# Design review: a minibinder against an anti-sigma factor antagonist

The site on the anti-sigma factor antagonist from an Acidobacteriota bacterium posed a problem of mixed chemistry. Its helices presented leucine, isoleucine, methionine and threonine side chains among several arginines, so a binder had to meet nonpolar surface and positive charge together.

Target sequence: MARRHTRLTPKLRGNSVPLSLTACAVGSVTIIRCSGRIVTGAEADGLRRHVSTLLPDCRDIVLHLGSVAFIDSTGMGTLARLLTSARRCGGDVKLCNVTGEILKVLHITRLNTLFQIHESEEAAVSSFSQGMPGRRVARV

The starting design, a 79-residue minibinder with three helices: SDSPAEKLLKKMLNAKNPEDMKKALKYLISELVSEIKELSDDDDDDDDEDIEELIEYIKGAYKGIFNFFADAIEEENEE

Predicted starting complex, target first:
């Protein structure tokens, strides 16, 4: 399958993309629905700051990426930072609704091995109730 | 069952000092680049530009991850 925009240098990187976040809670799990692009600048910083306000108390986090069109390399590193920060608090960051292009990049980079990736919010939320108490890995 | 790249990623993230982390990162990048270039062998004539773009993406992502974890290691060593 050919991937759209793989050869282009999109104008999207770093300068012109709004990131919109909406959050809700299901039990102890916080769902953050991301829309737009997770790229260098205010977008990645905004996501990082938002998650920082949730930790350590709201440490079971689902990122819904279904409306995210693009994640640049800085955005991907930011996701890994969020994961590590949550795990240091005894929680986790899980992904859901990851689009095919982003999922392919996660697999090729092997960053998929860091994240639990679920097809739906419901599956991601349910996975937290399946976690083992006391299984905390500070180093990720 | 872990692939070589998965083992290297875990080694990088579990490193006890930045030098070991940087070494694991270099091997990880080399392994991922090798895997990606194998994908381009006979499948697609236009892969060269896509391959280089993906390689740069991988390097950028892991540079950010390395910097974050290296800083965390140094903070753990503070007295």
């Amino acid at each position: 399958m050919a991937r759209r925009h793989t050869r282009l240098t999109p104008k999207l990187r770093g300068n012109s993309v709004p990131l919109s976040l909406t959050a809700c809670a299901v039990g102890s799990v916080t769902i953050i629905r991301c829309s737009g692009r997770i790229v260098t600048g205010a977008e990645a910083d905004g996501l990082r700051r938002h998650v920082s306000t949730l930790l350590p108390d709201c440490r079971d986090i689902v990122l819904h990426l279904g409306s995210v069109a693009f994640i640049d390399s800085t955005g991907m590193g930011t996701l890994a930072r969020l994961l590590t920060s949550a795990r240091r608090c005894g929680g986790d960051v899980k992904l859901c609704n990851v689009t095919g292009e982003i999922l392919k990049v996660l697999h090729i980079t092997r960053l998929n091995t860091l994240f639990q990736i679920h097809e739906s919010e419901e599956a991601a939320v349910s996975s937290f109730s399946q976690g083992m108490p006391g299984r905390r890995v500070a180093r990720v | 069952s872990d692939s070589p790249a998965e083992k290297l990623l875990k080694k990088m993230l579990n490193a006890k000092n930045p030098e070991d982390m940087k070494k694991a990162l270099k091997y990880l990048i080399s392994e991922l680049v090798s895997e990606i270039k194998e994908l381009s062998d006979d499948d697609d004539d236009d892969d060269d530009e896509d391959i280089e773009e993906l390689i740069e993406y991988i390097k950028g992502a892991y540079k950010g991850i390395f910097n974050f974890f290296a800083d965390a290691i140094e903070e753990e060593n503070e007295e």

All structures, and all verdicts on whether a swap strengthened, weakened or preserved binding, were computed rather than measured. Each candidate was made from the best design so far, called the working design, and compared with it.

## 1. E35D and D50E

Binder E35 formed a salt bridge with target R110, while D50 grazed target T6 and R7. Predicted affinity rose, and both swaps were kept. D35 preserved the bridge and E50 lay against R7, perhaps helped by its longer reach, although neither swap was tested alone.

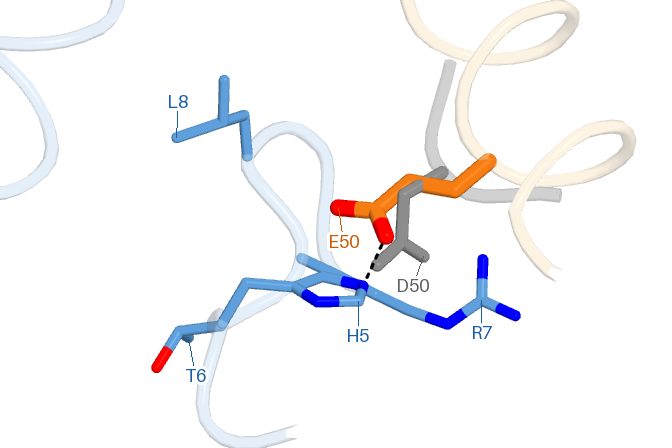
D50E beside target T6 and R7, with the old side chain gray, the new one orange and target residues blue. Here and below, any dashes link polar atoms that lie close in one sampled model; the description keeps to bonds found in a majority of the models.

## 2. L13T and D46S

Binder L13 rested on target L114, whereas D46 had no lasting partner. Computed binding went down. S46 hydrogen-bonded to target R4, but T13 left L114 and several other contacts shifted. The lost nonpolar packing may have outweighed the gains.

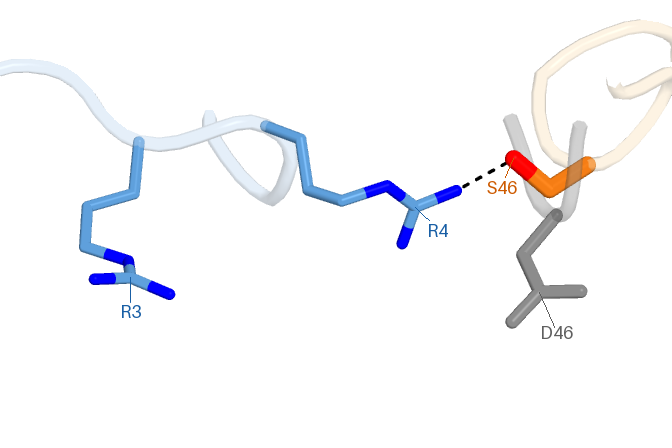
D46S with target R3 and R4.

## 3. S3E and Y57L

Binder S3, in a loop, brushed target R110. Y57 on helix 3 hydrogen-bonded to the backbone of target I71 and D72 and also touched S73, M76 and V105. Predicted affinity was essentially unchanged, so the working design stayed. L57 kept some packing without the hydrogen bonds, and a new salt bridge from E3 to R110 may have compensated.

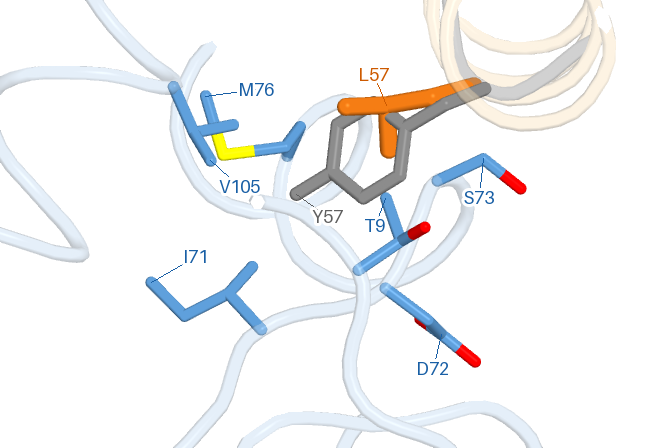
Y57L among target I71, D72, S73, M76 and V105.

## 4. A61T and G64R

On binder helix 3, A61 skimmed target S73, M76, G77 and L111, and G64 scarcely reached target R81. The pair was predicted to stabilize the complex and joined the working design. T61 settled against target M76 and T109, and R64 against T74, suggesting that the larger side chains filled unused space.

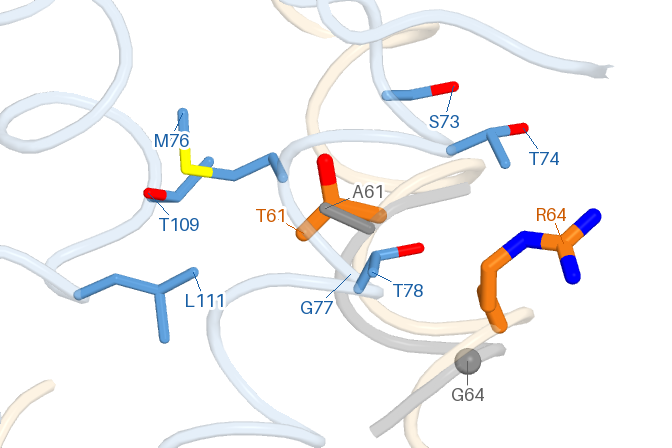
A61T and G64R with target T74, M76 and T109.

## 5. D35M and Y62N

Binder D35 paired with target R110, while Y62 lay against target T109 and hydrogen-bonded to its backbone. Predicted affinity fell sharply, and no reliable pose emerged. Methionine cannot form a salt bridge and asparagine lacks tyrosine's reach, so either could have been responsible.

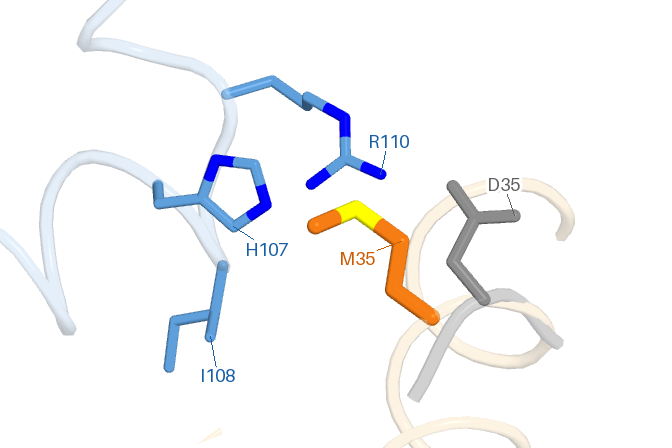
D35M overlaid on the earlier pose, near target I108 and R110.

## 6. E6V and L32Y

Binder E6 touched target T113, and L32 on helix 2 sat against target T109 and R110. Computed binding went far down, leaving the binder's placement uncertain. Tyrosine may have been too bulky for the leucine's space, though the swap at position 6 could also have contributed.

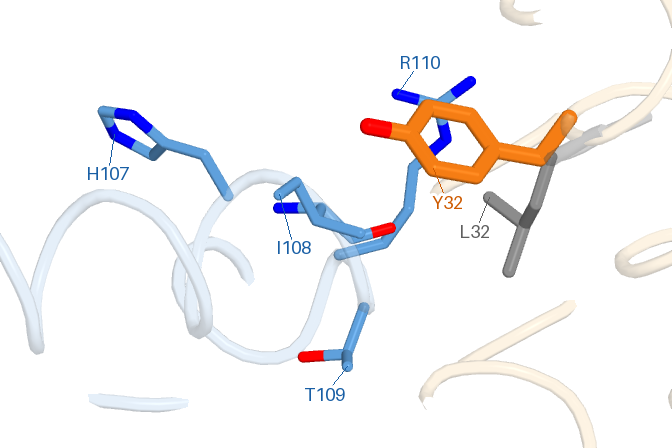
L32Y beside target I108, T109 and R110.

## 7. A5E and E6F

On binder helix 1, A5 lightly touched target R110 and E6 met target T113. These swaps were expected to reduce affinity. Yet E5 leaned on R110 and F6 reached both T113 and target L114, so the contacts did not explain the decline.

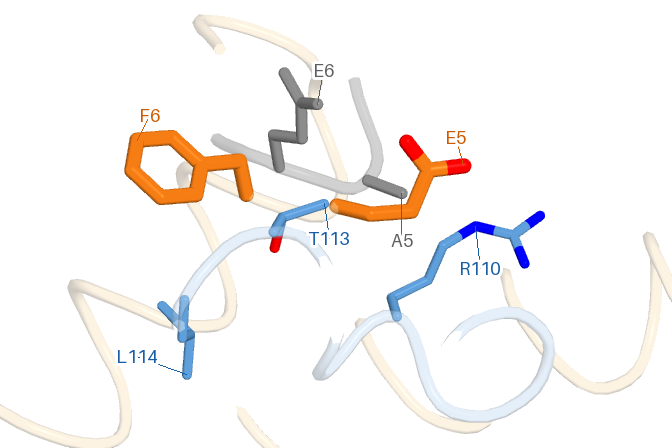
A5E and E6F with target R110, T113 and L114.

## 8. L13R and Y57K

Binder L13 contacted target L114, while Y57 spanned a patch including target I71, D72, M76 and V105. Predicted affinity decreased greatly, and the complex could not be modelled with confidence. Both swaps brought positive charge to nonpolar contacts on an arginine-rich target, a plausible penalty.

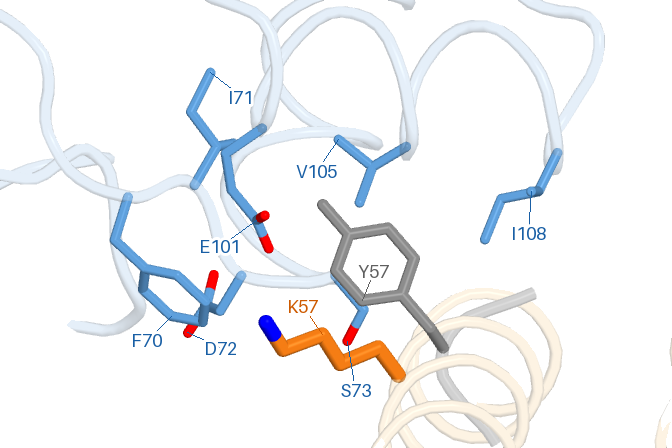
Y57K overlaid on the earlier pose, near target I71, D72, S73 and V105.

## 9. I58R and F68K

Binder I58 lay against target I108, and F68 against target R81. The candidate was predicted to destabilize the complex severely and yielded no dependable structure. Arginine probably suited the nonpolar I108 poorly, and R81 may have repelled the lysine.

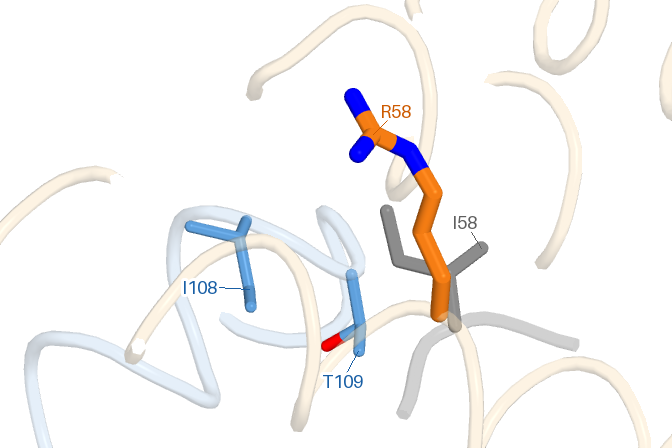
I58R overlaid on the earlier pose, near target I108 and T109.

## 10. L32V and G60S

Binder L32 met target T109 and R110, and G60 grazed target S73. Predicted affinity fell. V32 only brushed target I108, S60 added no contact, and binder Y57 lost its hydrogen bond to target D72 and its contact with T109. Valine was probably too short to replace the leucine.

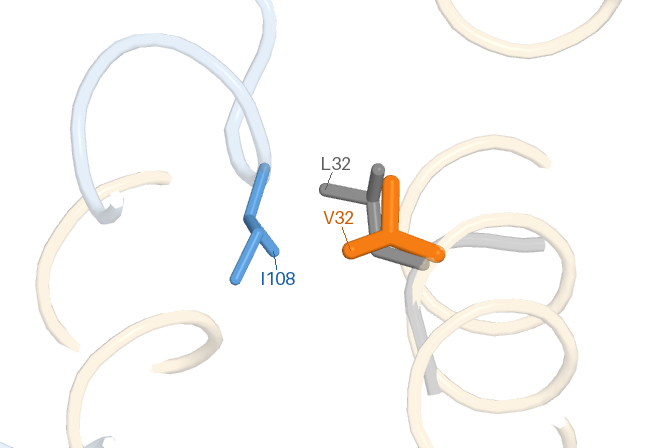
L32V beside target I108.

## 11. T61S and R64K

Binder T61 touched target M76 and T109, and R64 touched target T74. Computed binding went down steeply. K64 hydrogen-bonded to T74, while S61 kept M76 but traded T109 for target S73. Threonine's methyl group may have mattered, although such modest contact changes hardly explained the size of the drop.

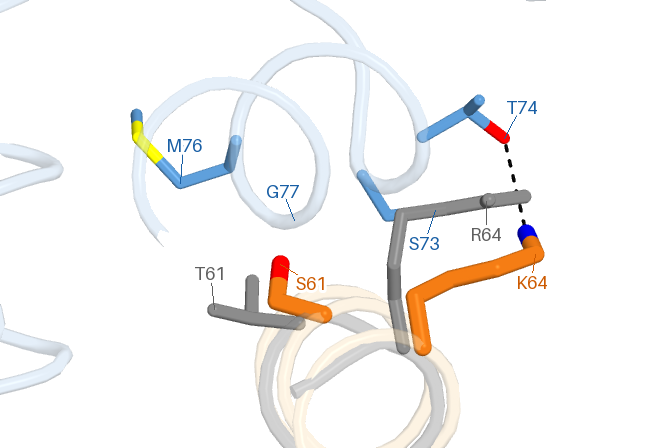
T61S and R64K with target S73, T74 and M76.

## 12. L32F and D35S

Binder L32 rested on target T109 and R110, and D35 paired with the same arginine. A large decrease in predicted affinity followed, with no trustworthy pose. As in candidate 6, an aromatic ring may have crowded position 32, and serine removed the charge needed for the bridge.

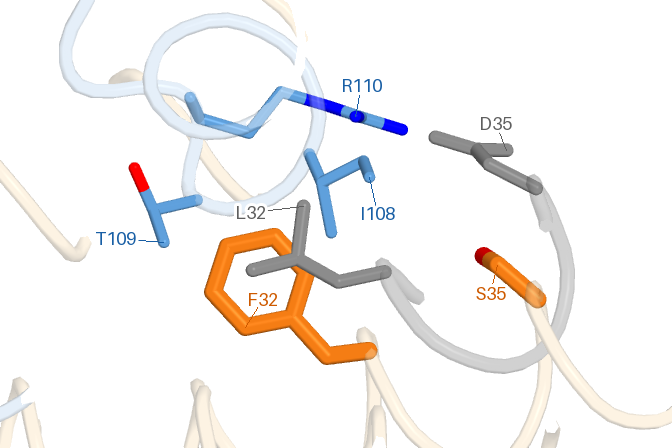
L32F and D35S with target I108, T109 and R110.

## 13. I58V and F69R

Binder I58 contacted target I108, and F69 contacted target T84. Predicted affinity increased, and both swaps were carried forward. R69 had no stable partner, but V58 touched target I108 and T109. Binder L9 also gained target L111, and F68 gained target A80, suggesting that the helices had seated more closely.

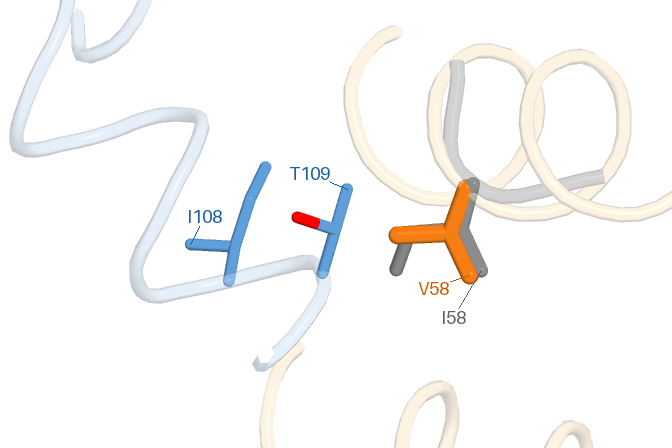
I58V beside target I108 and T109.

## 14. L13I and L39D

Binder L13 sat on target L114, while L39 on helix 2 made no persistent target contact. The pair was expected to reduce affinity greatly. I13 instead met target R87 and made a backbone hydrogen bond with R88, while binder E6, L9 and L54 lost contacts. The changed branching may have displaced helix 1.

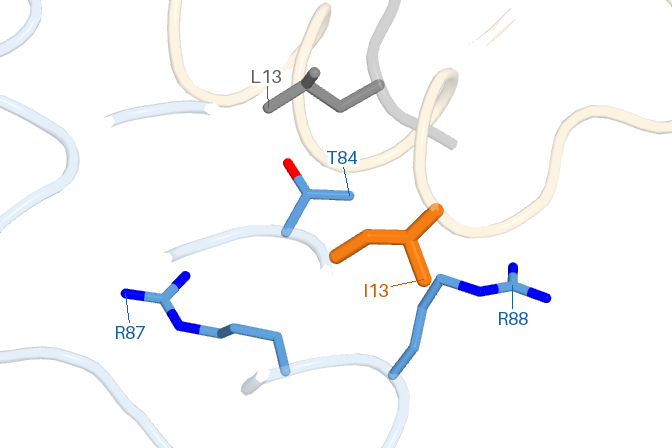
L13I with target T84, R87 and R88.

## 15. Y62R and D71E

Binder Y62 held target T109 through packing and a bond to its backbone, whereas D71 lay outside the interface. Predicted affinity fell steeply, and the pose was unresolved. Replacing the ring with a flexible cation seemed a likelier cause than the conservative acid swap.

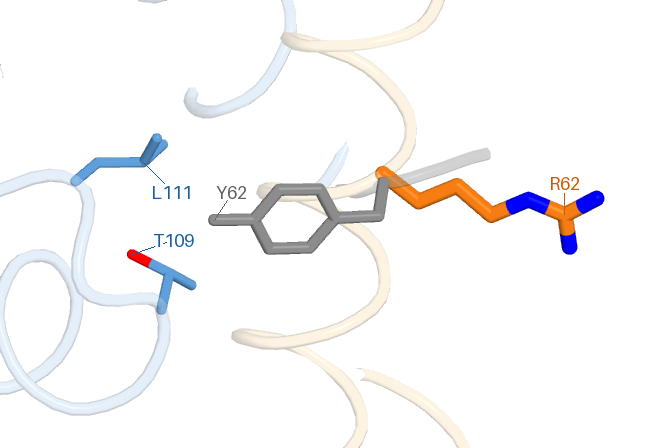
Y62R overlaid on the earlier pose, near target T109 and L111.

## 16. L39D and D46M

Neither binder L39 nor D46 consistently touched the target. Computed binding held about level, and the working design was retained. D39 grazed target H107, M46 stayed free, and binder L9 lost target L111. The tolerance of L39D here pointed toward L13I as the main liability in candidate 14.

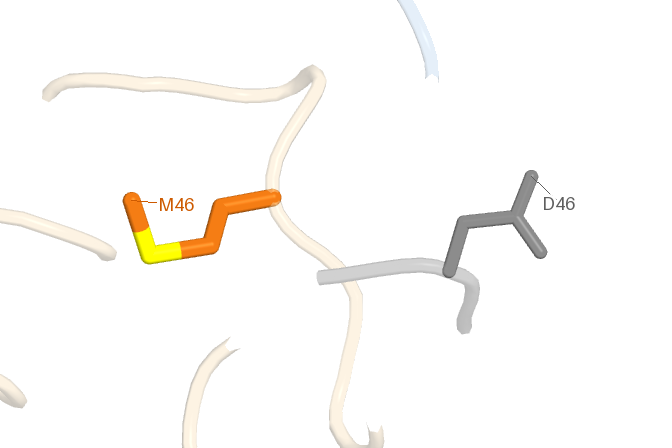
D46M, with no target residue close enough to draw.

## 17. I29V and A72D

Binder I29 on helix 2 and A72 on helix 3 both lacked regular target contacts. The swaps were predicted to destabilize the complex greatly, and no credible pose was found. Interface contacts offered no explanation, but the binder's own helix packing may have suffered.

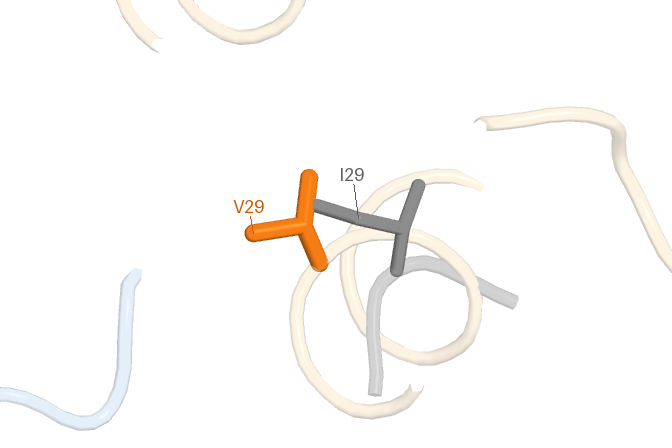
I29V overlaid on the earlier pose, with no target residue close enough to draw.

## 18. K59R and I65M

Binder K59 had no fixed target partner, while I65 covered target A80 and L111. Predicted affinity decreased. R59 remained unengaged and M65 kept only A80. Binder L9, L54 and F68 lost contacts, although A5 and I36 gained some. Branched isoleucine may have braced this region better than flexible methionine.

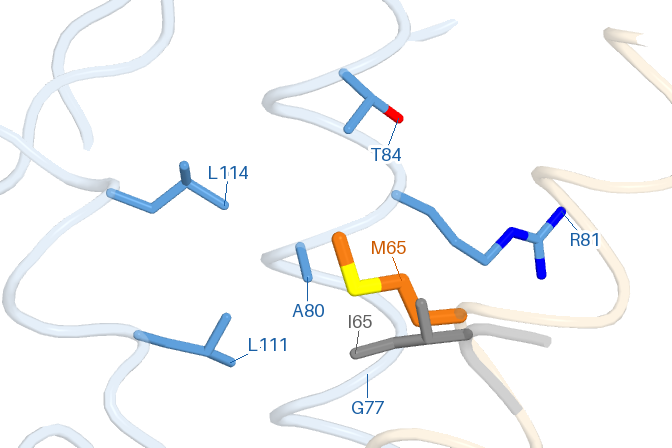
I65M among target G77, A80, R81 and L111.

## 19. K11Q and Y62R

Binder K11 made no sustained target contact, and Y62 hydrogen-bonded to the backbone of target T109. Computed binding went down sharply, without a reliable pose. Y62R had now accompanied a large loss alongside two different swaps, strengthening the inference that the tyrosine mattered.

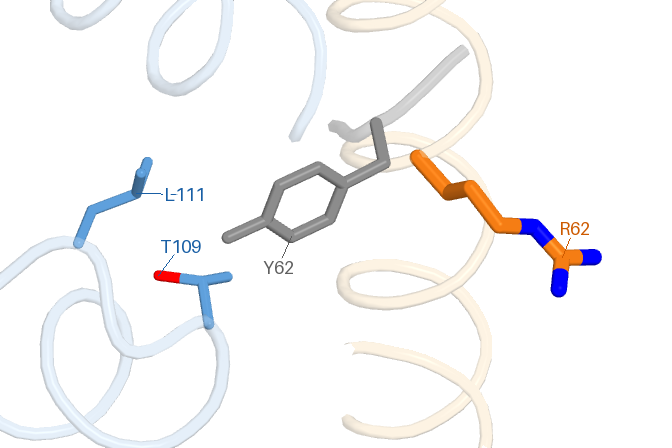
Y62R placed on the earlier pose beside target T109 and L111.

## The final design

Candidate 13 was the best overall, carrying E35D, D50E, I58V, A61T, G64R and F69R. Its predicted affinity was far above that of the starting design, and its interface was modelled with confidence.

Final sequence: SDSPAEKLLKKMLNAKNPEDMKKALKYLISELVSDIKELSDDDDDDDDEEIEELIEYVKGTYKRIFNFRADAIEEENEE

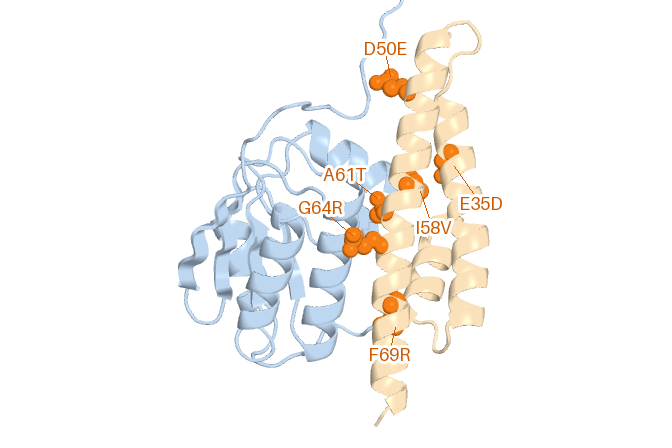
The final complex, with the target pale blue, the binder pale orange and side chains that differ from the start as orange spheres.

## What this target wants from a binder

The predictions favored closely fitted, uncharged side chains at the center. Binder L32, V58, T61 and Y62 surrounded target T109, with Y62 bonding to its backbone. Binder L9 and L13 covered target L114, while I65 and F68 covered target A80. Binder Y57 made the broadest contacts, although leucine was tolerated there alongside S3E.

At the rim, the favored design matched acids to basic residues: binder D35 with target R110, E50 with target R7, and E53 with target R7 and K11. Arginine was accommodated at binder positions 64 and 69.

The predictions argued against positive charge at binder positions 13, 57, 58, 62 and 68, aromatic or shorter residues at 32, and neutral residues at 35. They also disfavored seemingly mild swaps at 13, 61 and 65, and the I29V and A72D pair outside the interface. Because every candidate carried two swaps, these preferences for single positions remain inferences.